# Substitutions in a nanobody designed against yeast PHO85 cyclin-1

The target was the cyclin N-terminal domain of PHO85 cyclin-1 from Saccharomyces cerevisiae.

Target sequence: DIIKFLTDTTLRVVPSSNYPTPPGSPGEKHLTRLPSLMTFITRLVRYTNVYTPTLLTAACYLNKLKRILPRDATGLPSTIHRIFLACLILSAKFHNDSSPLNKHWARYTDGLFTLEDINLMERQLLQLLNWDLR

Starting nanobody (VHH), numbered sequentially along the chain: QVQLVESGGGLVQPGGSLRLSCAASGFTFSNYVMTWVRQAPGKGPEWIATIETAGITAYADSTKGRFTISRDNAKNTLYLQMTSLKPEDTALYYCARYKRLNLGFVDPDYRGPGTQVTVSS

Structure prediction before any mutation:
């Protein structure tokens, strides 16, 4: 239930109307196929074993981001994954001095995002949320 | 200095195929999301396809099923394989890279000069 809540919350941040679904995605046997957002969130929560307050804080960051983003913002197929991951990372760090390092987060994504990608996502999210981070 | 140089355009009959290449230099190619855009005479630019660093792709409806974007990070080269070409595909095709620092929002910062594709009988 909390996984579904987080999935729905993340999907509301960015309307996905601006990129078509890749034509080969349903029948494509590609090593780089993007998992569903629900699967991605489930895997991250399982790997990190974060507590409910961390997940609720991540949802708070998602809602803040939704209010900040332009309504016409255009995303990549992976944008909703990137947004959730960045919010979860910041929330985990807010709640726990022993939270995973960014290289550990990269590993938890099974190669979907590199360490360098994750460092950049985190930096951009901090910049966007700068004055509202509480 | 960032450079993107396209090649592989030309004149082709309807129903034909072409493979476009975009040679990249001056930056770490594998770290950037790359895209193909086309511009027909007298029209604005039309986004065609995007490929992310991990190989995730997206395509415009107008070309879905006919065009395939790919990349070879070892050769710093982006590709567009085009099949079942139609006269309305006639355009200048260019590659572009997106700015690195974003949560996945579209923001191109450099493009090449383009390669002309003309589909005519």
């Amino acid at each position: 239930d909390i996984i579904k809540f987080l999935t729905d919350t993340t999907l509301r941040v960015v309307p996905s109307s601006n990129y078509p679904t890749p034509p080969g995605s349903p029948g494509e046997k590609h090593l780089t196929r993007l998992p569903s957002l629900m699967t991605f969130i489930t895997r991250l929560v399982r790997y990190t074993n974060v507590y409910t307050p961390t997940l609720l804080t991540a949802a708070c960051y998602l809602n803040k981001l939704k209010r900040i983003l332009p309504r016409d913002a255009t995303g990549l197929p992976s944008t909703i994954h990137r947004i959730f991951l960045a919010c979860l990372i910041l929330s985990a760090k807010f709640h726990n001095d022993s939270s995973p390092l960014n290289k550990h987060w990269a590993r938890y994504t099974d190669g979907l995002f590199t360490l360098e990608d994750i460092n950049l996502m985190e930096r951009q999210l901090l910049q966007l949320l700068n004055w509202d981070l509480r | 200095q960032v450079q993107l140089v396209e090649s592989g355009g030309g004149l082709v009959q309807p129903g034909g195929s072409l493979r476009l290449s975009c040679a990249a230099s001056g930056f770490t190619f594998s770290n950037y999301v790359m895209t193909w855009v086309r511009q027909a005479p007298g029209k604005g630019p039309e986004w065609i396809a995007t490929i992310e660093t991990a190989g995730i792709t997206a395509y415009a409806d107008s070309t879905k099923g006919r065009f395939t974007i790919s990349r070879d990070n070892a050769k710093n080269t982006l590709y567009l394989q085009m099949t079942s070409l139609k006269p309305e595909d006639t355009a200048l095709y260019y590659c572009a890279r997106y700015k690195r620092l974003n949560l996945g929002f579209v923001d191109p910062d450099y493009r090449g000069p383009g390669t002309q594709v003309t589909v005519s009988s």

All structures and binding effects described here were computed, and none was measured.

## Trial 1: V33P/A58G/L101T

The substitutions V33P/A58G/L101T improved predicted binding and were carried forward. In CDR1, proline rested against target L76, as valine had. In CDR2, A58 had packed against target P77, whereas glycine only grazed P77 and P20. In CDR3, position 101 exchanged a faint contact with target Q124 for faint ones with L76 and R82. Binder E52 gained packing against target P77, while binder T53 lost its hydrogen bond to target D117. These mixed changes did not explain the gain or single out one substitution.

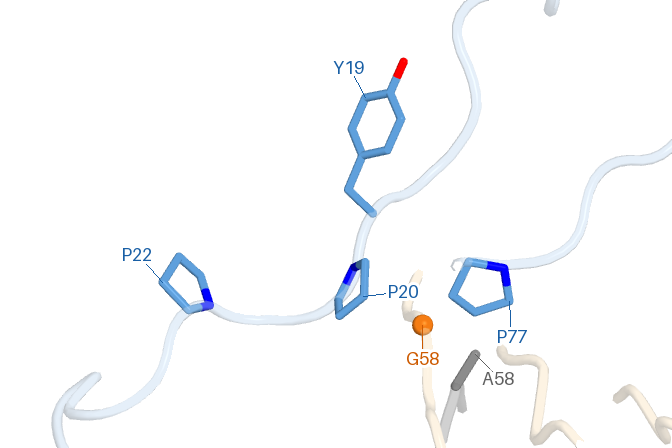
A58G is shown with the old side chain in gray, the new residue in orange, and target Y19, P20, P22 and P77 in blue. The close-ups each come from a single predicted structure, whose polar contacts are dashed; the discussion ignores those that don't recur across predictions.

## Trial 2: L103N

With L103N in CDR3, predicted binding was slightly reduced, so leucine stayed. It had packed against M121, Q124 and L125 on a target helix. Asparagine instead hydrogen-bonded to Q124 and the M121 backbone, the pose shifted, and binder G104 lost its backbone hydrogen bond to target T79. The new polar bonds apparently did not quite make up for the lost hydrophobic packing.

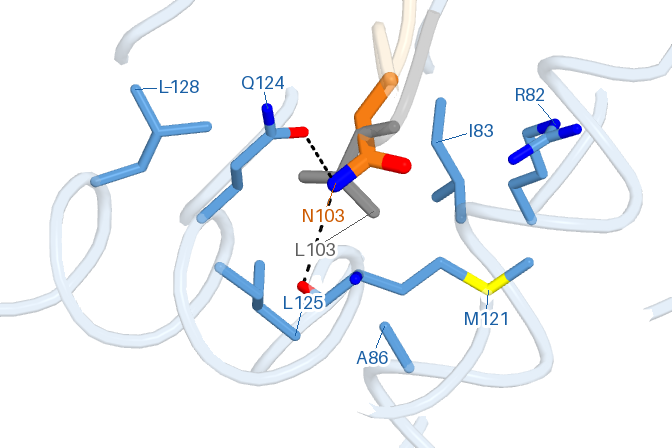
L103N is shown among target residues including M121, Q124 and L125.

## Trial 3: T50I

The CDR2 substitution T50I left predicted binding essentially unchanged and was not kept. Threonine had lain against target P77, and the larger, nonpolar isoleucine also reached target Y19 and L76. However, packing was lost between binder Y98 and target L76, and between binder N102 and target Q124. The gains and losses may have cancelled.

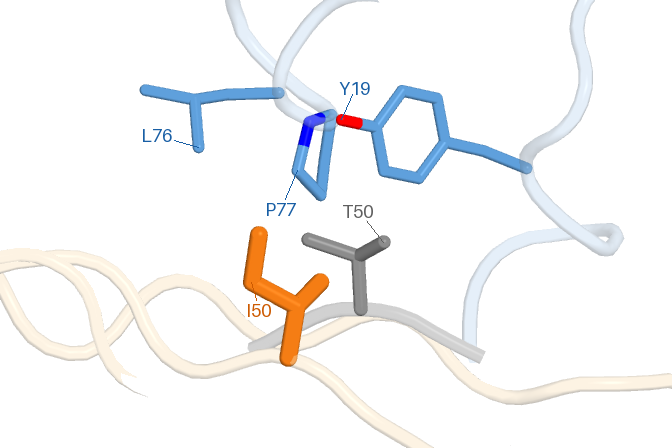
T50I is shown beside target Y19, L76 and P77.

## Trial 4: P33V/F105V

P33V/F105V reduced predicted binding, and the pair was dropped. Restoring valine at binder position 33 preserved the contact with target L76. In CDR3, F105 had reached a hydrophobic cluster formed by target V14, L69, T79 and I83, but the shorter valine packed only against A73. Withdrawal from this cluster was the likelier cause, although the two substitutions were not tested separately.

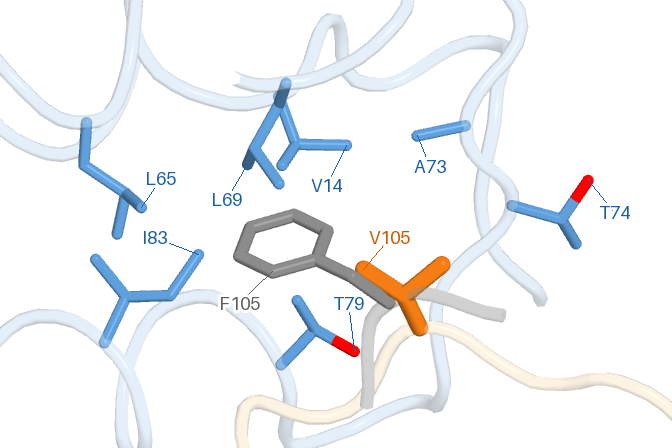
F105V is shown with target residues including V14, L69, A73, T79 and I83.

## Trial 5: T50L/I56M/G104N

After T50L/I56M/G104N, predicted binding was greatly reduced, and the best design so far stood. In CDR2, T50 had packed against target P77, and I56 against target L34 and P77. In CDR3, the G104 backbone had hydrogen-bonded to target T79. The variant could not be placed reliably, so its contacts were unknown. Glycine lets a backbone approach closely, and asparagine may have crowded that site, but either CDR2 substitution could also have been responsible.

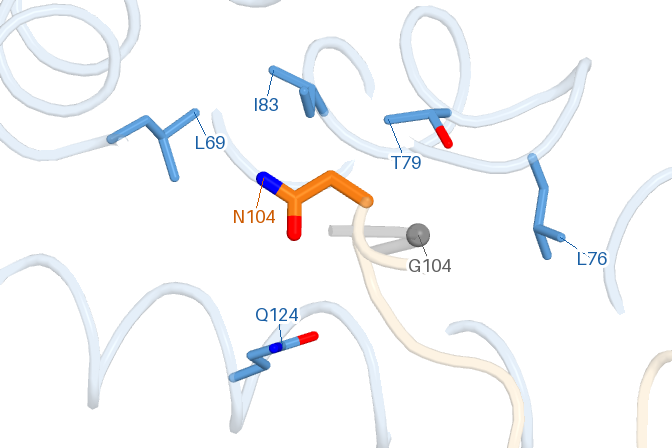
G104N is shown with target L69, L76, T79, I83 and Q124.

## Trial 6: R100S

R100S, in CDR3, improved predicted binding and joined the best design so far. The arginine had by then no consistent contact with the target, and serine only brushed target L76. The gains appeared elsewhere: binder T101 and the backbone of binder N102 formed hydrogen bonds to target Q124, and framework W47 packed against target P20. Removing a long, charged side chain with no steady partner may have let the neighbouring loop residues settle against the helix.

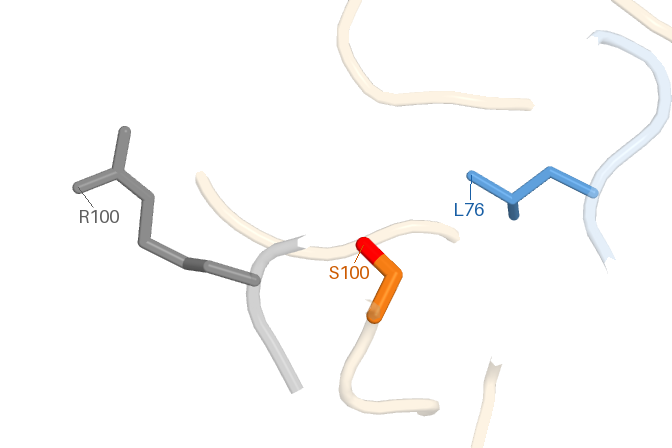
R100S is shown next to target L76.

## Trial 7: E52L/A54Q/I56W

The CDR2 substitutions E52L/A54Q/I56W sharply reduced predicted binding and were discarded. Binder E52 had formed a salt bridge with target R82, hydrogen-bonded to the side chain and backbone of S78, and packed against L76 and P77. Binder A54 had skimmed target R33, and binder I56 had lain against target L34 and L112.

No trustworthy pose emerged for the variant. Leucine cannot make glutamate's polar side-chain interactions, which offered a plausible explanation, though the added bulk at positions 54 and 56 may also have mattered.

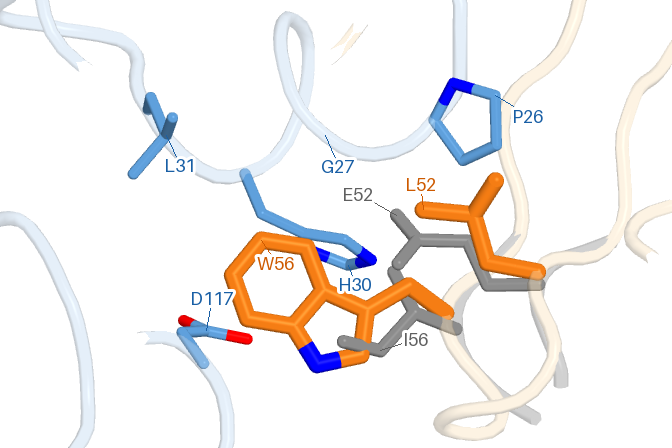
I56W and E52L are shown near target P26, G27, H30, L31 and D117, with the old binder laid onto the new pose.

## Trial 8: F105S

With F105S, predicted binding was reduced, and phenylalanine was retained. Its ring had packed against target L69, T79 and I83, whereas serine sat against P70 and A73 in a shifted pose. Binder T101 also lost its hydrogen bond to target Q124, and binder N102 its backbone bond to target R82. This single substitution suggested that a large hydrophobic side chain at 105 helped hold the rest of CDR3 in place.

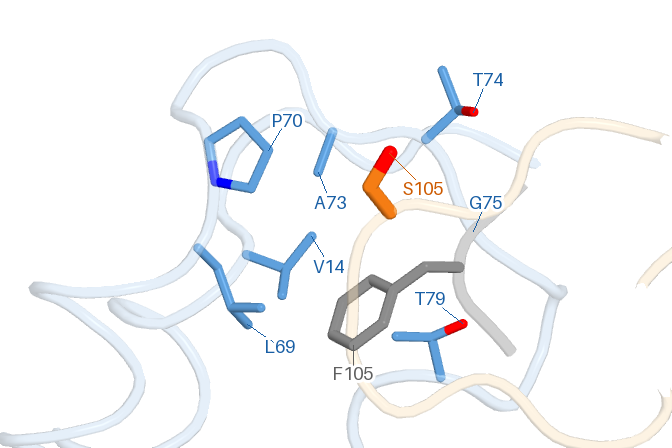
F105S is shown with target residues including L69, P70, A73 and T79.

## Trial 9: N102P

N102P greatly improved predicted binding and was carried forward. At this CDR3 position, proline preserved asparagine's backbone hydrogen bond to target R82 and its packing against target L120. It gave up a backbone bond to target Q124 and added packing against M121. Proline's nonpolar ring probably suited the leucine and methionine on this helix. Because the ring also restricts the backbone, it may have held the loop in a shape ready to bind.

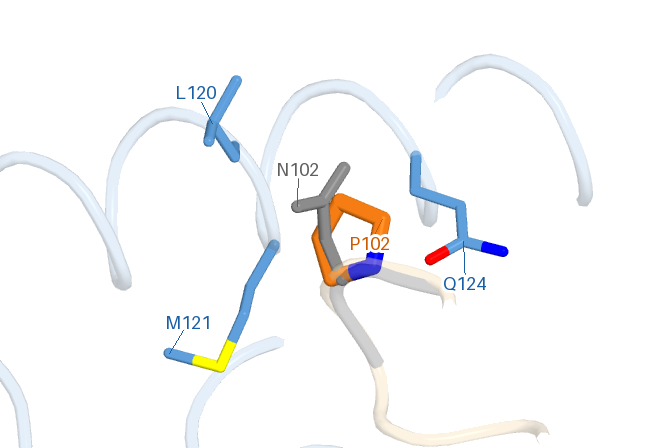
N102P is shown against target L120, M121 and Q124.

## Trial 10: V106T

The CDR3 substitution V106T reduced predicted binding and was set aside. Valine had packed along target loop residues T74, G75 and L76 and shared a backbone-to-backbone hydrogen bond with T74. Threonine kept that bond and added others to T74 and G75, but no longer packed against T74. Binder L103 also lost its packing against target R82. Since valine and threonine are similar in shape, the cost of taking a hydroxyl out of water may have outweighed the new bonds.

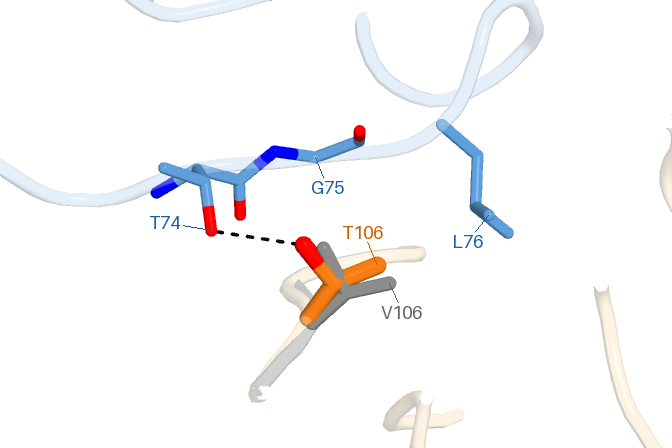
V106T is shown alongside target T74, G75 and L76.

## Trial 11: T101Q/P102V

T101Q/P102V brought a large reduction in predicted binding, and neither substitution was kept. Binder T101 had hydrogen-bonded to target Q124; glutamine did so through its backbone and packed against target L76. Valine at 102 lay against target Q124 and L128, giving up proline's contacts with L120 and M121 and its backbone bond to R82. This suggested that a nonpolar side chain alone could not stand in for proline, although the substitution at 101 may have shared the blame.

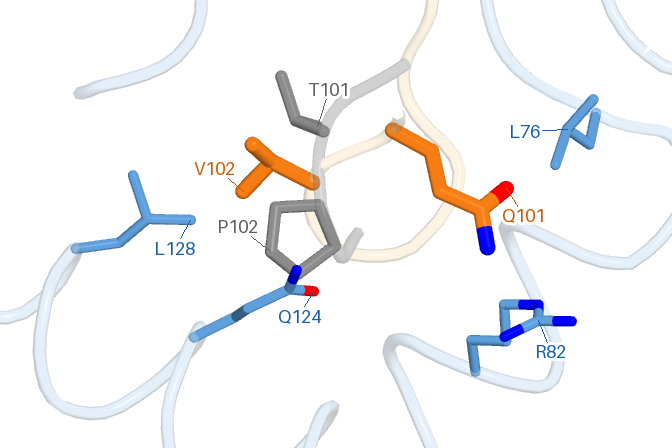
P102V and T101Q are shown with target L76, R82, Q124 and L128, with the old binder laid onto the new pose.

## Trial 12: T101D/P102G

With T101D/P102G, predicted binding was reduced, leaving the best design so far in place. Aspartate still hydrogen-bonded to target Q124 and also packed against it. Glycine made backbone hydrogen bonds to target R82 and Q124 but lacked proline's packing against L120 and M121. With hydrogen bonding preserved, lost nonpolar contact and a more flexible loop were plausible causes, though the new negative charge could not be excluded.

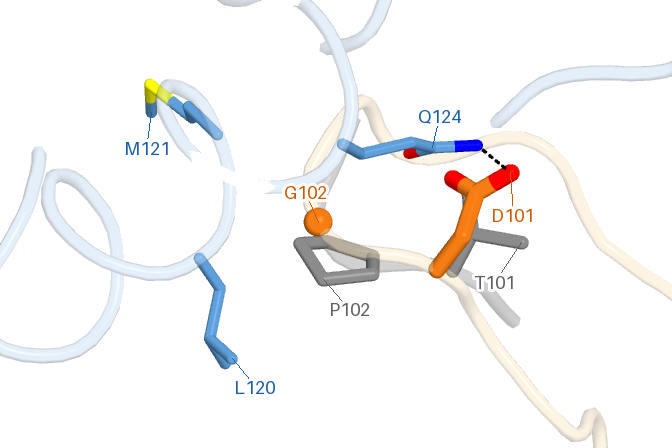
P102G and T101D are shown near target L120, M121 and Q124.

## Trial 13: Y98I/L103E/V106S

Together, the CDR3 substitutions Y98I/L103E/V106S greatly reduced predicted binding and were dropped. Isoleucine packed against target L76, which tyrosine had only grazed. Glutamate at 103 contacted target Q124 and L128 but lost leucine's packing against R82, M121 and L125. Serine at 106 kept the backbone bond to target T74 while losing packing against G75 and L76. The pose moved, and binder P102 lost its bond to target R82. Making two hydrophobic contact residues polar probably drove the loss, in line with trials 2 and 10.

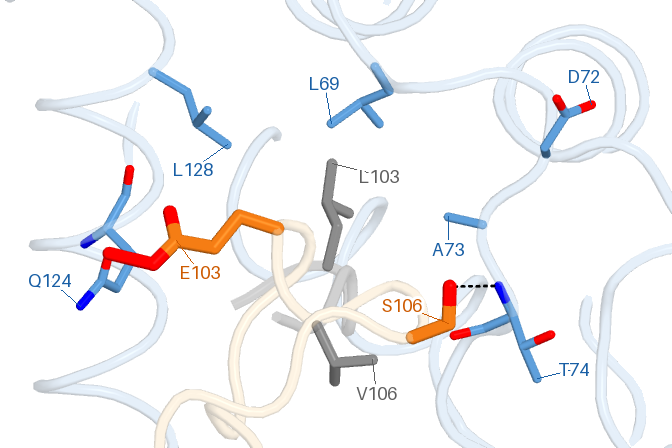
L103E and V106S are shown with target residues including A73, T74, Q124 and L128, with the old binder laid onto the new pose.

## Trial 14: G58A/P102G/F105I

G58A/P102G/F105I left predicted binding much reduced, and the set was not adopted. Alanine at 58 packed against target P77, which glycine had scarcely reached. Glycine at 102 retained the backbone bond to target R82 without proline's packing against L120 and M121. Isoleucine at 105 still met target L69 and I83, but not T79, and the pose shifted. Loosening CDR3 while shrinking one of its anchors may have been especially costly, but the individual effects could not be separated.

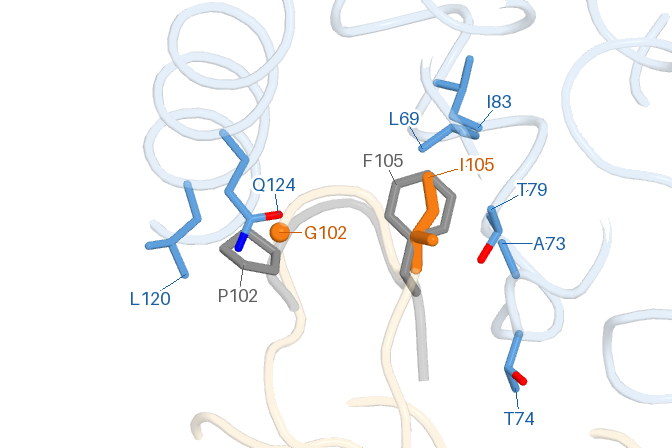
F105I and P102G are shown with target residues including L69, T79, I83 and L120.

## Trial 15: Y98L/D107E

The CDR3 pair Y98L/D107E improved predicted binding and was kept. Leucine, like tyrosine, made only glancing contact with target L76, and neither acidic residue at 107 engaged the target steadily. Elsewhere, binder T50 and Y59 gained packing against target P20 and P23, respectively, while binder I56 lost contact with target L112. The contacts did not clearly explain the gain, which may have been indirect.

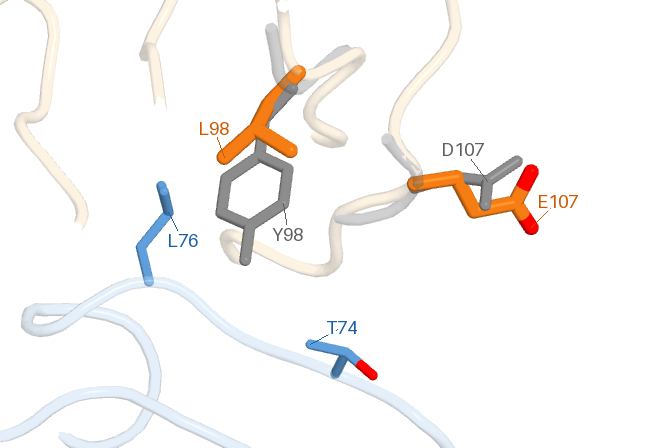
Y98L and D107E are shown with target T74 and L76.

## The final design and what the predictions favored

The best design overall came from trial 15 and carried V33P/A58G/Y98L/R100S/L101T/N102P/D107E. Its predicted binding was greatly improved over the start, and its interface was modelled with confidence.

Final sequence: QVQLVESGGGLVQPGGSLRLSCAASGFTFSNYPMTWVRQAPGKGPEWIATIETAGITGYADSTKGRFTISRDNAKNTLYLQMTSLKPEDTALYYCARLKSTPLGFVEPDYRGPGTQVTVSS

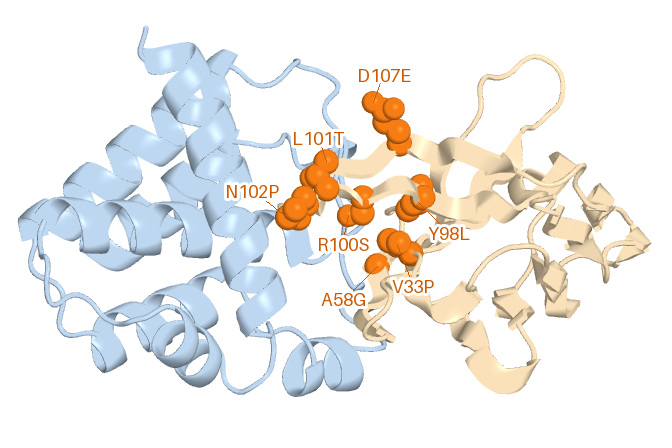
The whole final complex is shown with the target in pale blue, the binder in pale orange and the side chains that differ from the start as orange spheres.

The predictions favored a largely nonpolar CDR3 segment from positions 102 to 106. Proline at 102, against target L120 and M121, gave the clearest gain from a single substitution. Leucine suited 103, against target M121 and L125. A large aromatic ring suited 105, among target L69, T79 and I83, and valine suited 106, along target T74 to L76. Binder T101 supported this segment with a hydrogen bond to target Q124, and serine was preferred to arginine at 100.

Binder G104, with backbone bonds to target L76 and T79, and binder E52, paired with target S78 and R82, also appeared worth preserving, although each was replaced only alongside other residues. Around them, binder P33, T50, I56 and Y59 packed against leucines and prolines in the target's loops.

The predictions disfavored polar side chains at 103, 105 and 106, smaller ones at 105, and every combination that removed P102. Extra hydrogen bonds at 103 or 106 did not compensate for lost hydrophobic fit.